Mutations in an antibody Fv against the HTH-type transcriptional repressor YtrA

Target, YtrA: MIQIDPRSSTPIYEQIIQQMKELCLKGIMKPGDKLPSVRELATIIIANPNTVSKAYKELEREGIIETLRGRGTYISENAKTTLVEGKMTMIKEQLKQLIIDAHYAGVELEKLHEWIKEISADVKGGKKND

Starting Fv: VH: QVQLQESGPGLVKPSETLSLTCTVSGFSVSFNDWHWVRQAPGKGLEWLGVIGAGGSTNYNTPFTSRLTISVDTSKNQFSLKLSSVTAADTAVYYCARERRGGQLHWGQGTLVTVSS VL: EIVLTQSPDFQSVTPKEKVTITCRASQSIDNDLHWYQQKPDQSPKLLIKHASTLASGIPSRFSGSGSGTDFTLTINSLEAEDAATYYCQQLENDLITFGQGTKLEIK

Here is the predicted structure of the unmutated complex.
Amino acid sequence: MIQIDPRSSTPIYEQIIQQMKELCLKGIMKPGDKLPSVRELATIIIANPNTVSKAYKELEREGIIETLRGRGTYISENAKTTLVEGKMTMIKEQLKQLIIDAHYAGVELEKLHEWIKEISADVKGGKKND
Amino acid sequence: QVQLQESGPGLVKPSETLSLTCTVSGFSVSFNDWHWVRQAPGKGLEWLGVIGAGGSTNYNTPFTSRLTISVDTSKNQFSLKLSSVTAADTAVYYCARERRGGQLHWGQGTLVTVSS
Amino acid sequence: EIVLTQSPDFQSVTPKEKVTITCRASQSIDNDLHWYQQKPDQSPKLLIKHASTLASGIPSRFSGSGSGTDFTLTINSLEAEDAATYYCQQLENDLITFGQGTKLEIK
């Protein structure tokens, strides 16, 4: 489920965070699912326990996982909602940057609207193509 | 959705080792805690033990000398071995997935009969 | 080890009546007590989690209450399909124990 690429420029703890979020977004990990302990995951993926601990602390800070005393660490009830909201914010920031770039390239707002319509149609049409 | 399926011989001779495998689909066996529970005919539920990610185990006290639970991440399976069986070990054996707070999601169960 | 003691062991009941099953823990387990229904030749089915939270798909005639050491499963207006054996279960420090079971039969 989680596979670490030590040759990647992405730090290992960040790879853990991103892959855990993706599992939650895809619905593979659901609210109430139990995670390995820090030591267990470190053994499975062959990583330093401190690196895994850093990733778990960040996921908990973001509200994606929660630790219950005497029970373990679990996917939070609100994990998917939190991640979907975060993804919507990221999309809006990317759109803002795209609008800025379009301004410098001389692309007018009406042209952007035309492209949005075209791209939206292509995406829907692509789903129907064999 | 996660599915659990027990498999193994339905008949085991006294004094031999009972061996069962639980195949997990729709979820990685590397995550979560995984349990074995059994039920003798007409009797109540009896917890046998648990294995966590990374292979740490905890066994119910009466079984500590006879029970081994293991995990095979490459096959997405966890397994039970119970040595030196007698007729008292005849039961339906369930594998189960632990959920938040210790609630269990059960497999279908498999009957193992210990008989000459 | 935490021992769970159910009462009664067996009860013969009339449809539409209220049924109460108790589970007593030998030590406090806060609300970490779950209830299962098991019909003949079937796996146990989760009814109530965390003492009082109804599991998904379970009819509202089932309810649970209690905390600490004393827990109750209630069936308000018993249906014929509720004839089954009921178990309470806890997990503390990676150890699971079950109650001995309560068998309900229809008169």

The site centered on the target loop from Ile28 to Pro36, together with Met1, Ile2, the helix carrying Glu40 and Leu41, and the strand residues Glu66, Leu68, Arg71 and Tyr74. Numbering is sequential along each chain and follows no antibody scheme. All structures and binding outcomes were computed, not measured.

The first variant combined heavy-chain F31L and N32L with light-chain L91V. Phe31 had rested against target Met1, Ile2, Met29 and Pro36, while the backbones of Asn32 and Leu91 hydrogen-bonded to target Lys34 and Arg71, respectively. The combination greatly impaired predicted binding. No reliable complex emerged, and no single mutation could be blamed.

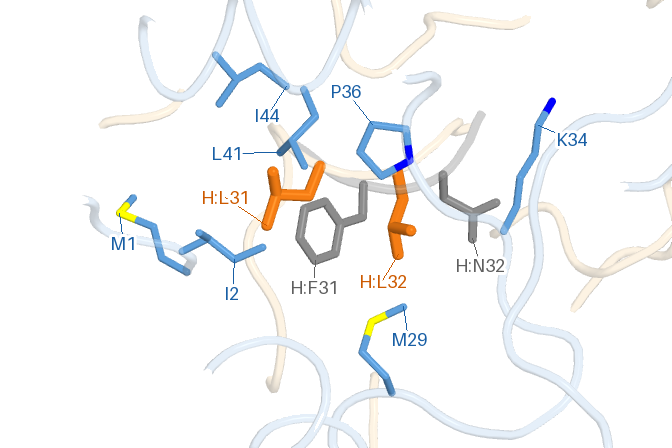
Heavy-chain F31L and N32L near target Met1, Met29, Lys34 and Pro36, with old side chains gray, new ones orange and target residues blue. The close-ups each come from a single predicted structure, whose polar contacts are dashed; the discussion ignores those that don't recur across predictions.

Heavy-chain A53R and S56Y came with light-chain N93Q. Ala53 had touched target Pro36, Ser56 had hydrogen-bonded to target Glu40, and Asn93 had grazed target Gly70. With these mutations, predicted binding went down sharply, and the new contacts were uncertain.

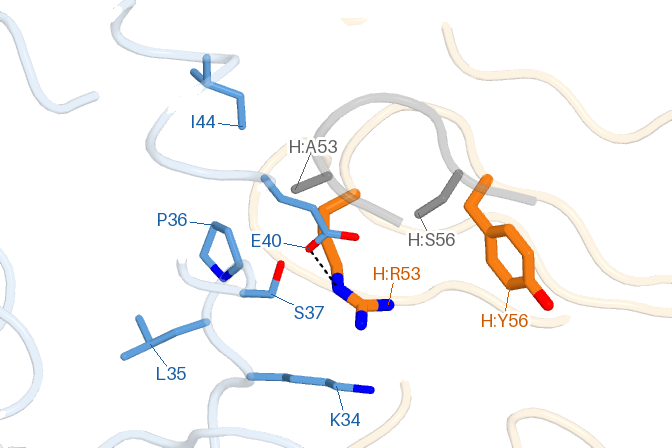
Heavy-chain A53R and S56Y near target Pro36 and Glu40.

Heavy-chain R100L replaced an arginine that formed a salt bridge with target Glu66, lay against Leu68 and Tyr74, and shared a backbone hydrogen bond with Gly32. The Fv ended up a weaker predicted binder. Leucine could not be placed reliably, but losing the charge pair was a likely cost.

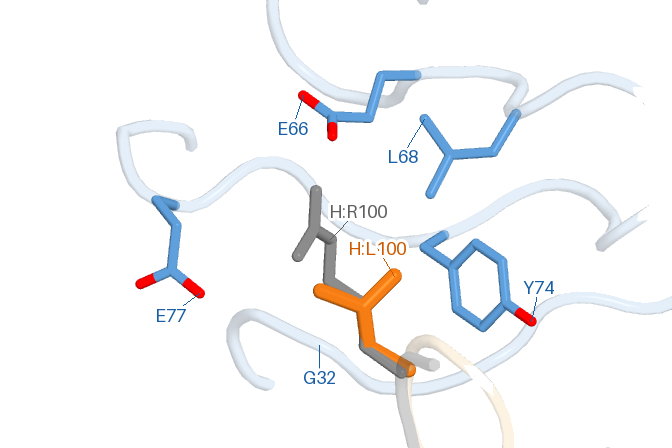
Heavy-chain R100L near target Glu66, Leu68 and Tyr74.

Heavy-chain F27L, G52D and S56R changed a ring lying on target Met29 and Asp33 and two residues beside target Glu40. Our calculations indicated that the set disfavored complex formation. Without a dependable structure, the cause stayed open.

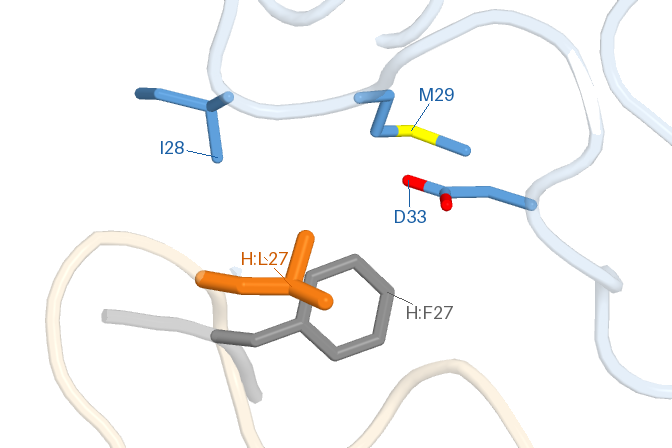
Heavy-chain F27L near target Ile28, Met29 and Asp33.

Heavy-chain N32D altered the residue whose backbone paired with that of target Lys34. Predicted binding went down. The geometry was uncertain, but the added negative charge may have been unwelcome near target Asp33.

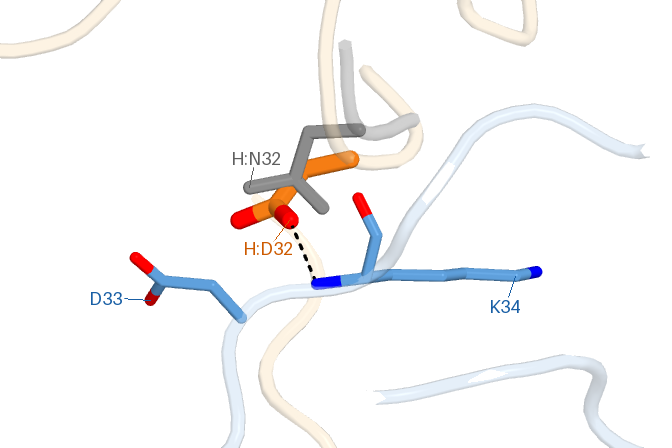
Heavy-chain N32D near target Asp33 and Lys34.

Heavy-chain A53H, R100N and G101W changed residues that had contacted target Pro36, the Glu66 patch and Arg71, respectively. Together they greatly decreased predicted affinity and left no trustworthy structure. Removing Arg100 probably contributed, given the R100L result.

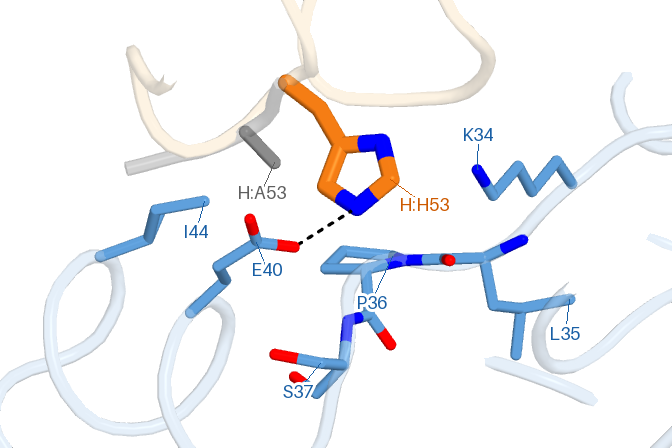
Heavy-chain A53H near target Lys34, Pro36 and Glu40.

Heavy-chain F31M put a flexible side chain in place of the ring on target Met1, Ile2, Met29 and Pro36. It hardly moved predicted binding and was not kept. Methionine touched target Met1, Pro36 and Leu41, apparently an adequate hydrophobic substitute. The backbone hydrogen bond from heavy-chain Asn32 disappeared, suggesting that it was dispensable.

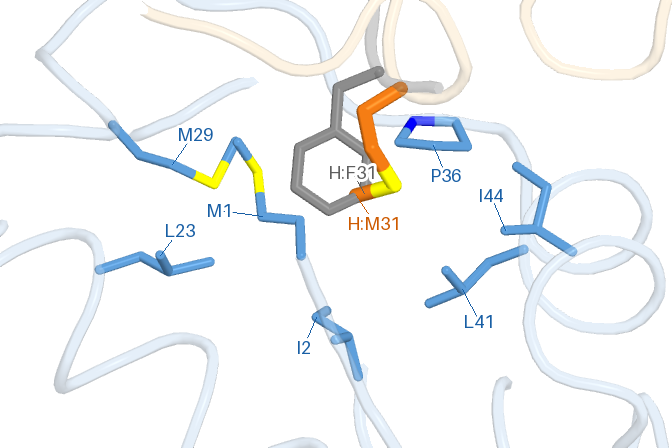
Heavy-chain F31M near target Met1, Pro36 and Leu41.

Heavy-chain S28R lengthened a side chain lying against target Met1. With this mutation, predicted binding stayed about level, and serine was retained. Arginine also touched only Met1, so its charge seemingly found no partner.

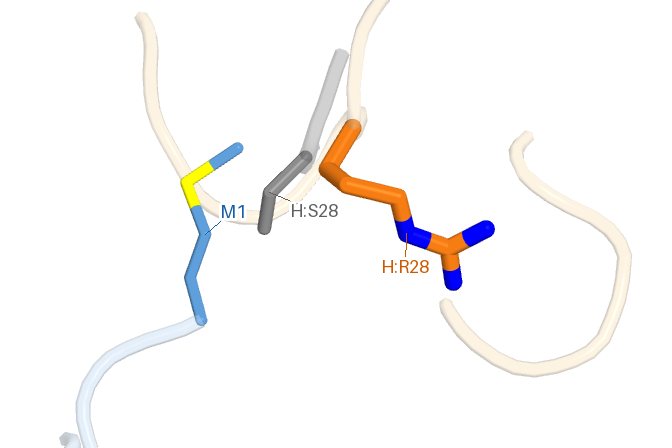
Heavy-chain S28R beside target Met1.

Heavy-chain S28M and R100H were joined by light-chain E92R. Ser28 had touched target Met1, while Arg100 and Glu92 had formed salt bridges with target Glu66 and Arg71. The result was a weaker predicted binder with unresolved contacts. Disrupting both charge pairs was a plausible cause.

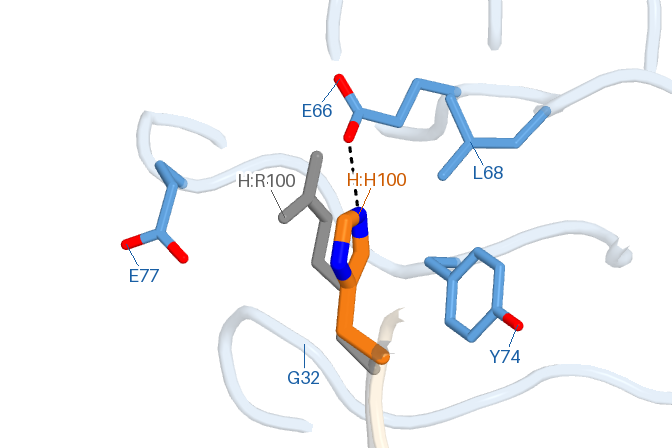
Heavy-chain R100H near target Glu66, Leu68 and Tyr74.

Heavy-chain A53R was then made alone, at the alanine against target Pro36. The calculations indicated that it strongly disfavored complex formation. No reliable structure showed why, though a long, positive side chain may have fitted poorly near target Lys34. This mutation could have accounted for the earlier loss alongside S56Y and N93Q.

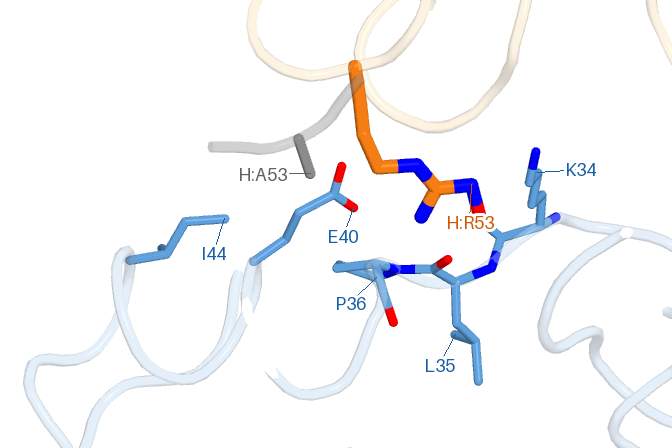
Heavy-chain A53R near target Lys34, Pro36 and Glu40.

Heavy-chain G54K added a side chain where glycine had only brushed target Glu40 and Ile44. Predicted binding fell despite the nearby acid. The new contacts were uncertain, but the loop may have needed glycine's small size or backbone freedom.

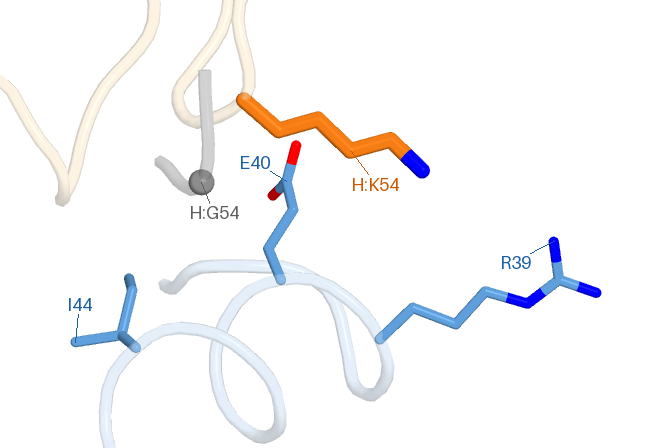
Heavy-chain G54K near target Arg39, Glu40 and Ile44.

Heavy-chain S28N and F31L, both at the patch around target Met1, accompanied light-chain D32E, at a salt bridge to target Arg71. They left predicted affinity about unchanged and were not kept. Asn28 and Leu31 touched only Met1, and Glu32 met Arg71 without the bridge. New backbone hydrogen bonds from light-chain Ile29 and Asn93 to target Arg71 and Gly70 may have compensated.

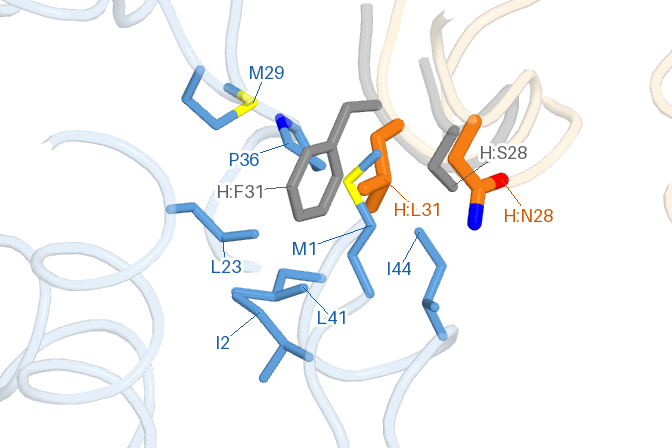
Heavy-chain F31L and S28N near target Met1, Ile2 and Met29.

Light-chain L91N changed a residue whose backbone hydrogen-bonded to target Arg71. It made little difference to predicted binding, so the starting Fv remained the best design so far. Asn91 only skimmed Arg71, and heavy-chain Glu98 lost its salt bridge to target Lys34. A new hydrogen bond from heavy-chain Asn32 to target Asp33 perhaps offset these losses.

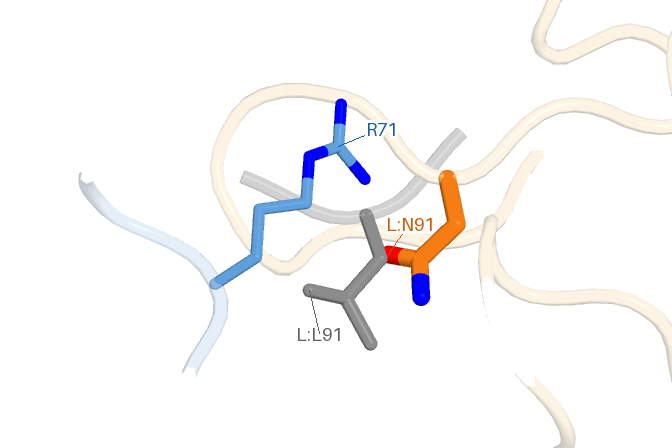
Light-chain L91N beside target Arg71.

Heavy-chain F31W enlarged the ring on target Met1, Ile2, Met29 and Pro36. With it, predicted binding went up, and this became the best design so far. Tryptophan kept those contacts and also reached target Met20, Leu35 and Leu41, although heavy-chain Asn32 lost its backbone hydrogen bond. The broad indole probably filled this hydrophobic patch more fully than phenylalanine, methionine or leucine had.

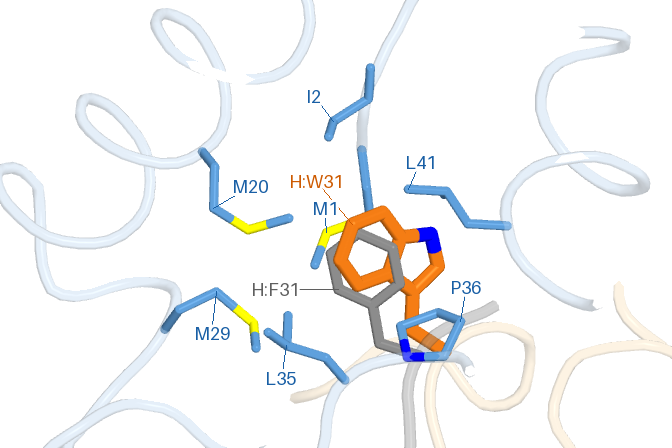
Heavy-chain F31W near target Met1, Met20, Met29, Leu35 and Leu41.

On that background came heavy-chain A53H with light-chain I29P and D32Y. Ala53 had contacted target Pro36 and Glu40, Ile29 had grazed target Arg71, and Asp32 had formed a salt bridge with it. The Fv ended up a much stronger predicted binder, and all three mutations were carried forward. His53 lay along target Lys34, Leu35 and Pro36 and hydrogen-bonded to Glu40. Tyr32 covered target Leu68 and Arg71, while Pro29 stayed peripheral. Arg71 gained a salt bridge with light-chain Asp30 and lost the one with Glu92. Broader packing probably helped, though no mutation was isolated.

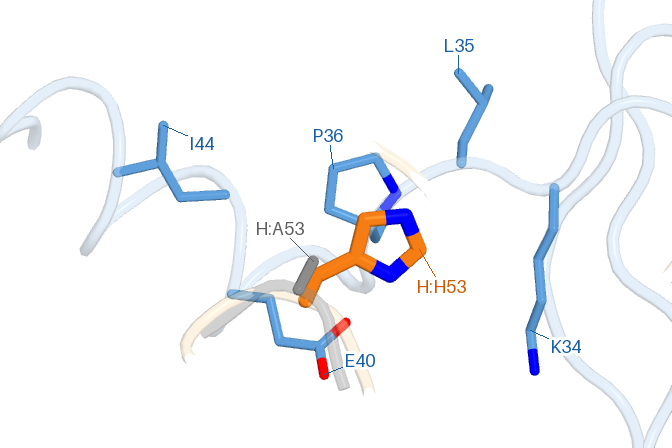
Heavy-chain A53H near target Lys34, Leu35, Pro36 and Glu40.

Heavy-chain S28P and H53A came next, with light-chain P29V. Ser28 and Pro29 had only brushed target Met1 and Arg71, whereas His53 had made the contacts just described. Predicted binding went up again, giving a new best design so far. Pro28 settled against Met1, Val29 remained marginal, and Ala53 touched target Pro36 and hydrogen-bonded to Glu40 through its backbone. Histidine was evidently unnecessary here. Proline may have helped by packing or stiffening its loop, but its share was unknown.

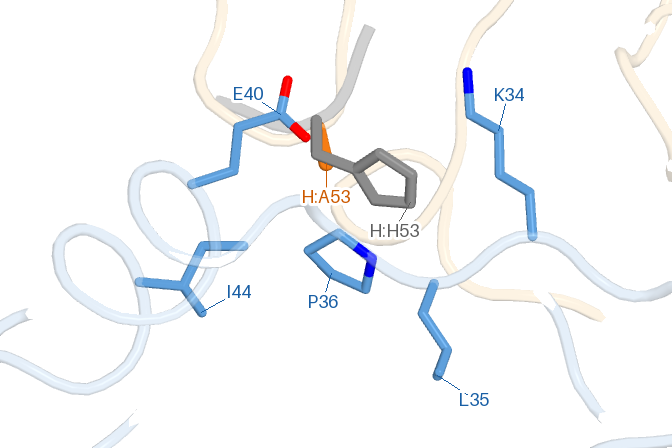
Heavy-chain H53A near target Pro36 and Glu40.

Heavy-chain W31D and R97Y were combined with light-chain E92Q. Trp31 had occupied the hydrophobic patch, Arg97 had formed a salt bridge with target Asp33, and Glu92 had leaned on target Arg71. The set sharply decreased predicted affinity and was dropped. Asp31 and Tyr97 made only glancing contacts, while Gln92 still met Arg71. Losing both the aromatic packing and the charge pair was the likely reason.

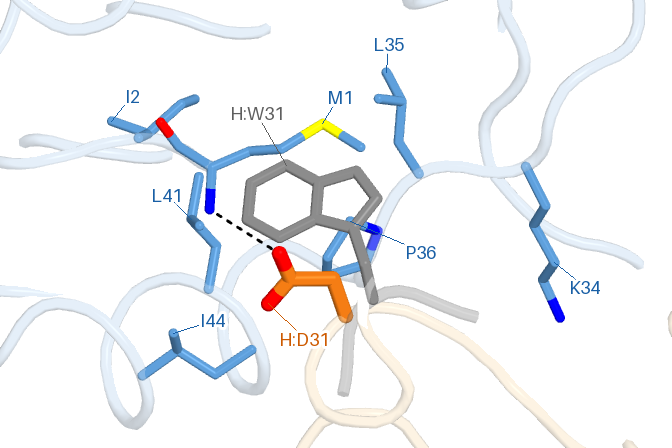
Heavy-chain W31D near target Met1, Pro36 and Ile44.

The best design overall carried heavy-chain S28P and F31W with light-chain I29V and D32Y. It was predicted to bind far better than the starting Fv, and its interface was modelled with confidence.

Final Fv: VH: QVQLQESGPGLVKPSETLSLTCTVSGFPVSWNDWHWVRQAPGKGLEWLGVIGAGGSTNYNTPFTSRLTISVDTSKNQFSLKLSSVTAADTAVYYCARERRGGQLHWGQGTLVTVSS VL: EIVLTQSPDFQSVTPKEKVTITCRASQSVDNYLHWYQQKPDQSPKLLIKHASTLASGIPSRFSGSGSGTDFTLTINSLEAEDAATYYCQQLENDLITFGQGTKLEIK

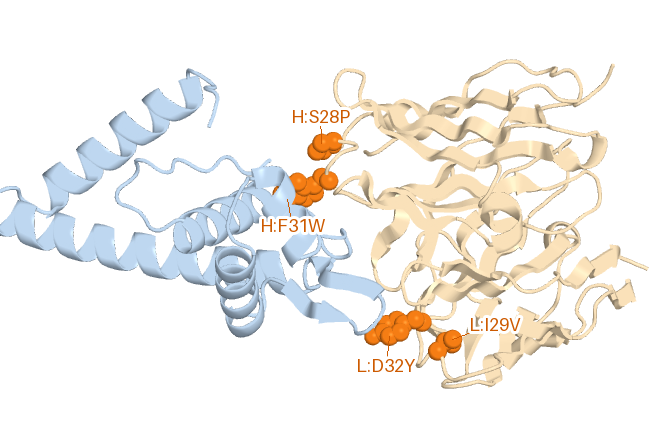
The final complex, with the target pale blue, the binder pale orange and side chains that differ from the start as orange spheres.

The predictions favored a large aromatic residue at heavy-chain position 31, against target Met1, Ile2, Met29, Pro36 and Leu41. Tryptophan there was the only gain traced to a single mutation. Heavy-chain Phe27 and Pro28 added nonpolar contact nearby, and light-chain Tyr32 covered target Leu68 and Arg71, although the proline and tyrosine were tested only in combinations. Matched charges carried much of the rest: heavy-chain Asp33 and Glu98 paired with target Lys34, heavy-chain Arg97 and Arg99 with target Asp33, and heavy-chain Arg100 with target Glu66. Alanine sufficed at heavy-chain position 53, where histidine could also be accommodated.

On the heavy chain, the predictions argued against arginine at 53, lysine at 54, aspartate at 32 and replacing Arg100. They also disfavored aspartate at 31 together with the loss of Arg97, though those effects were not separated.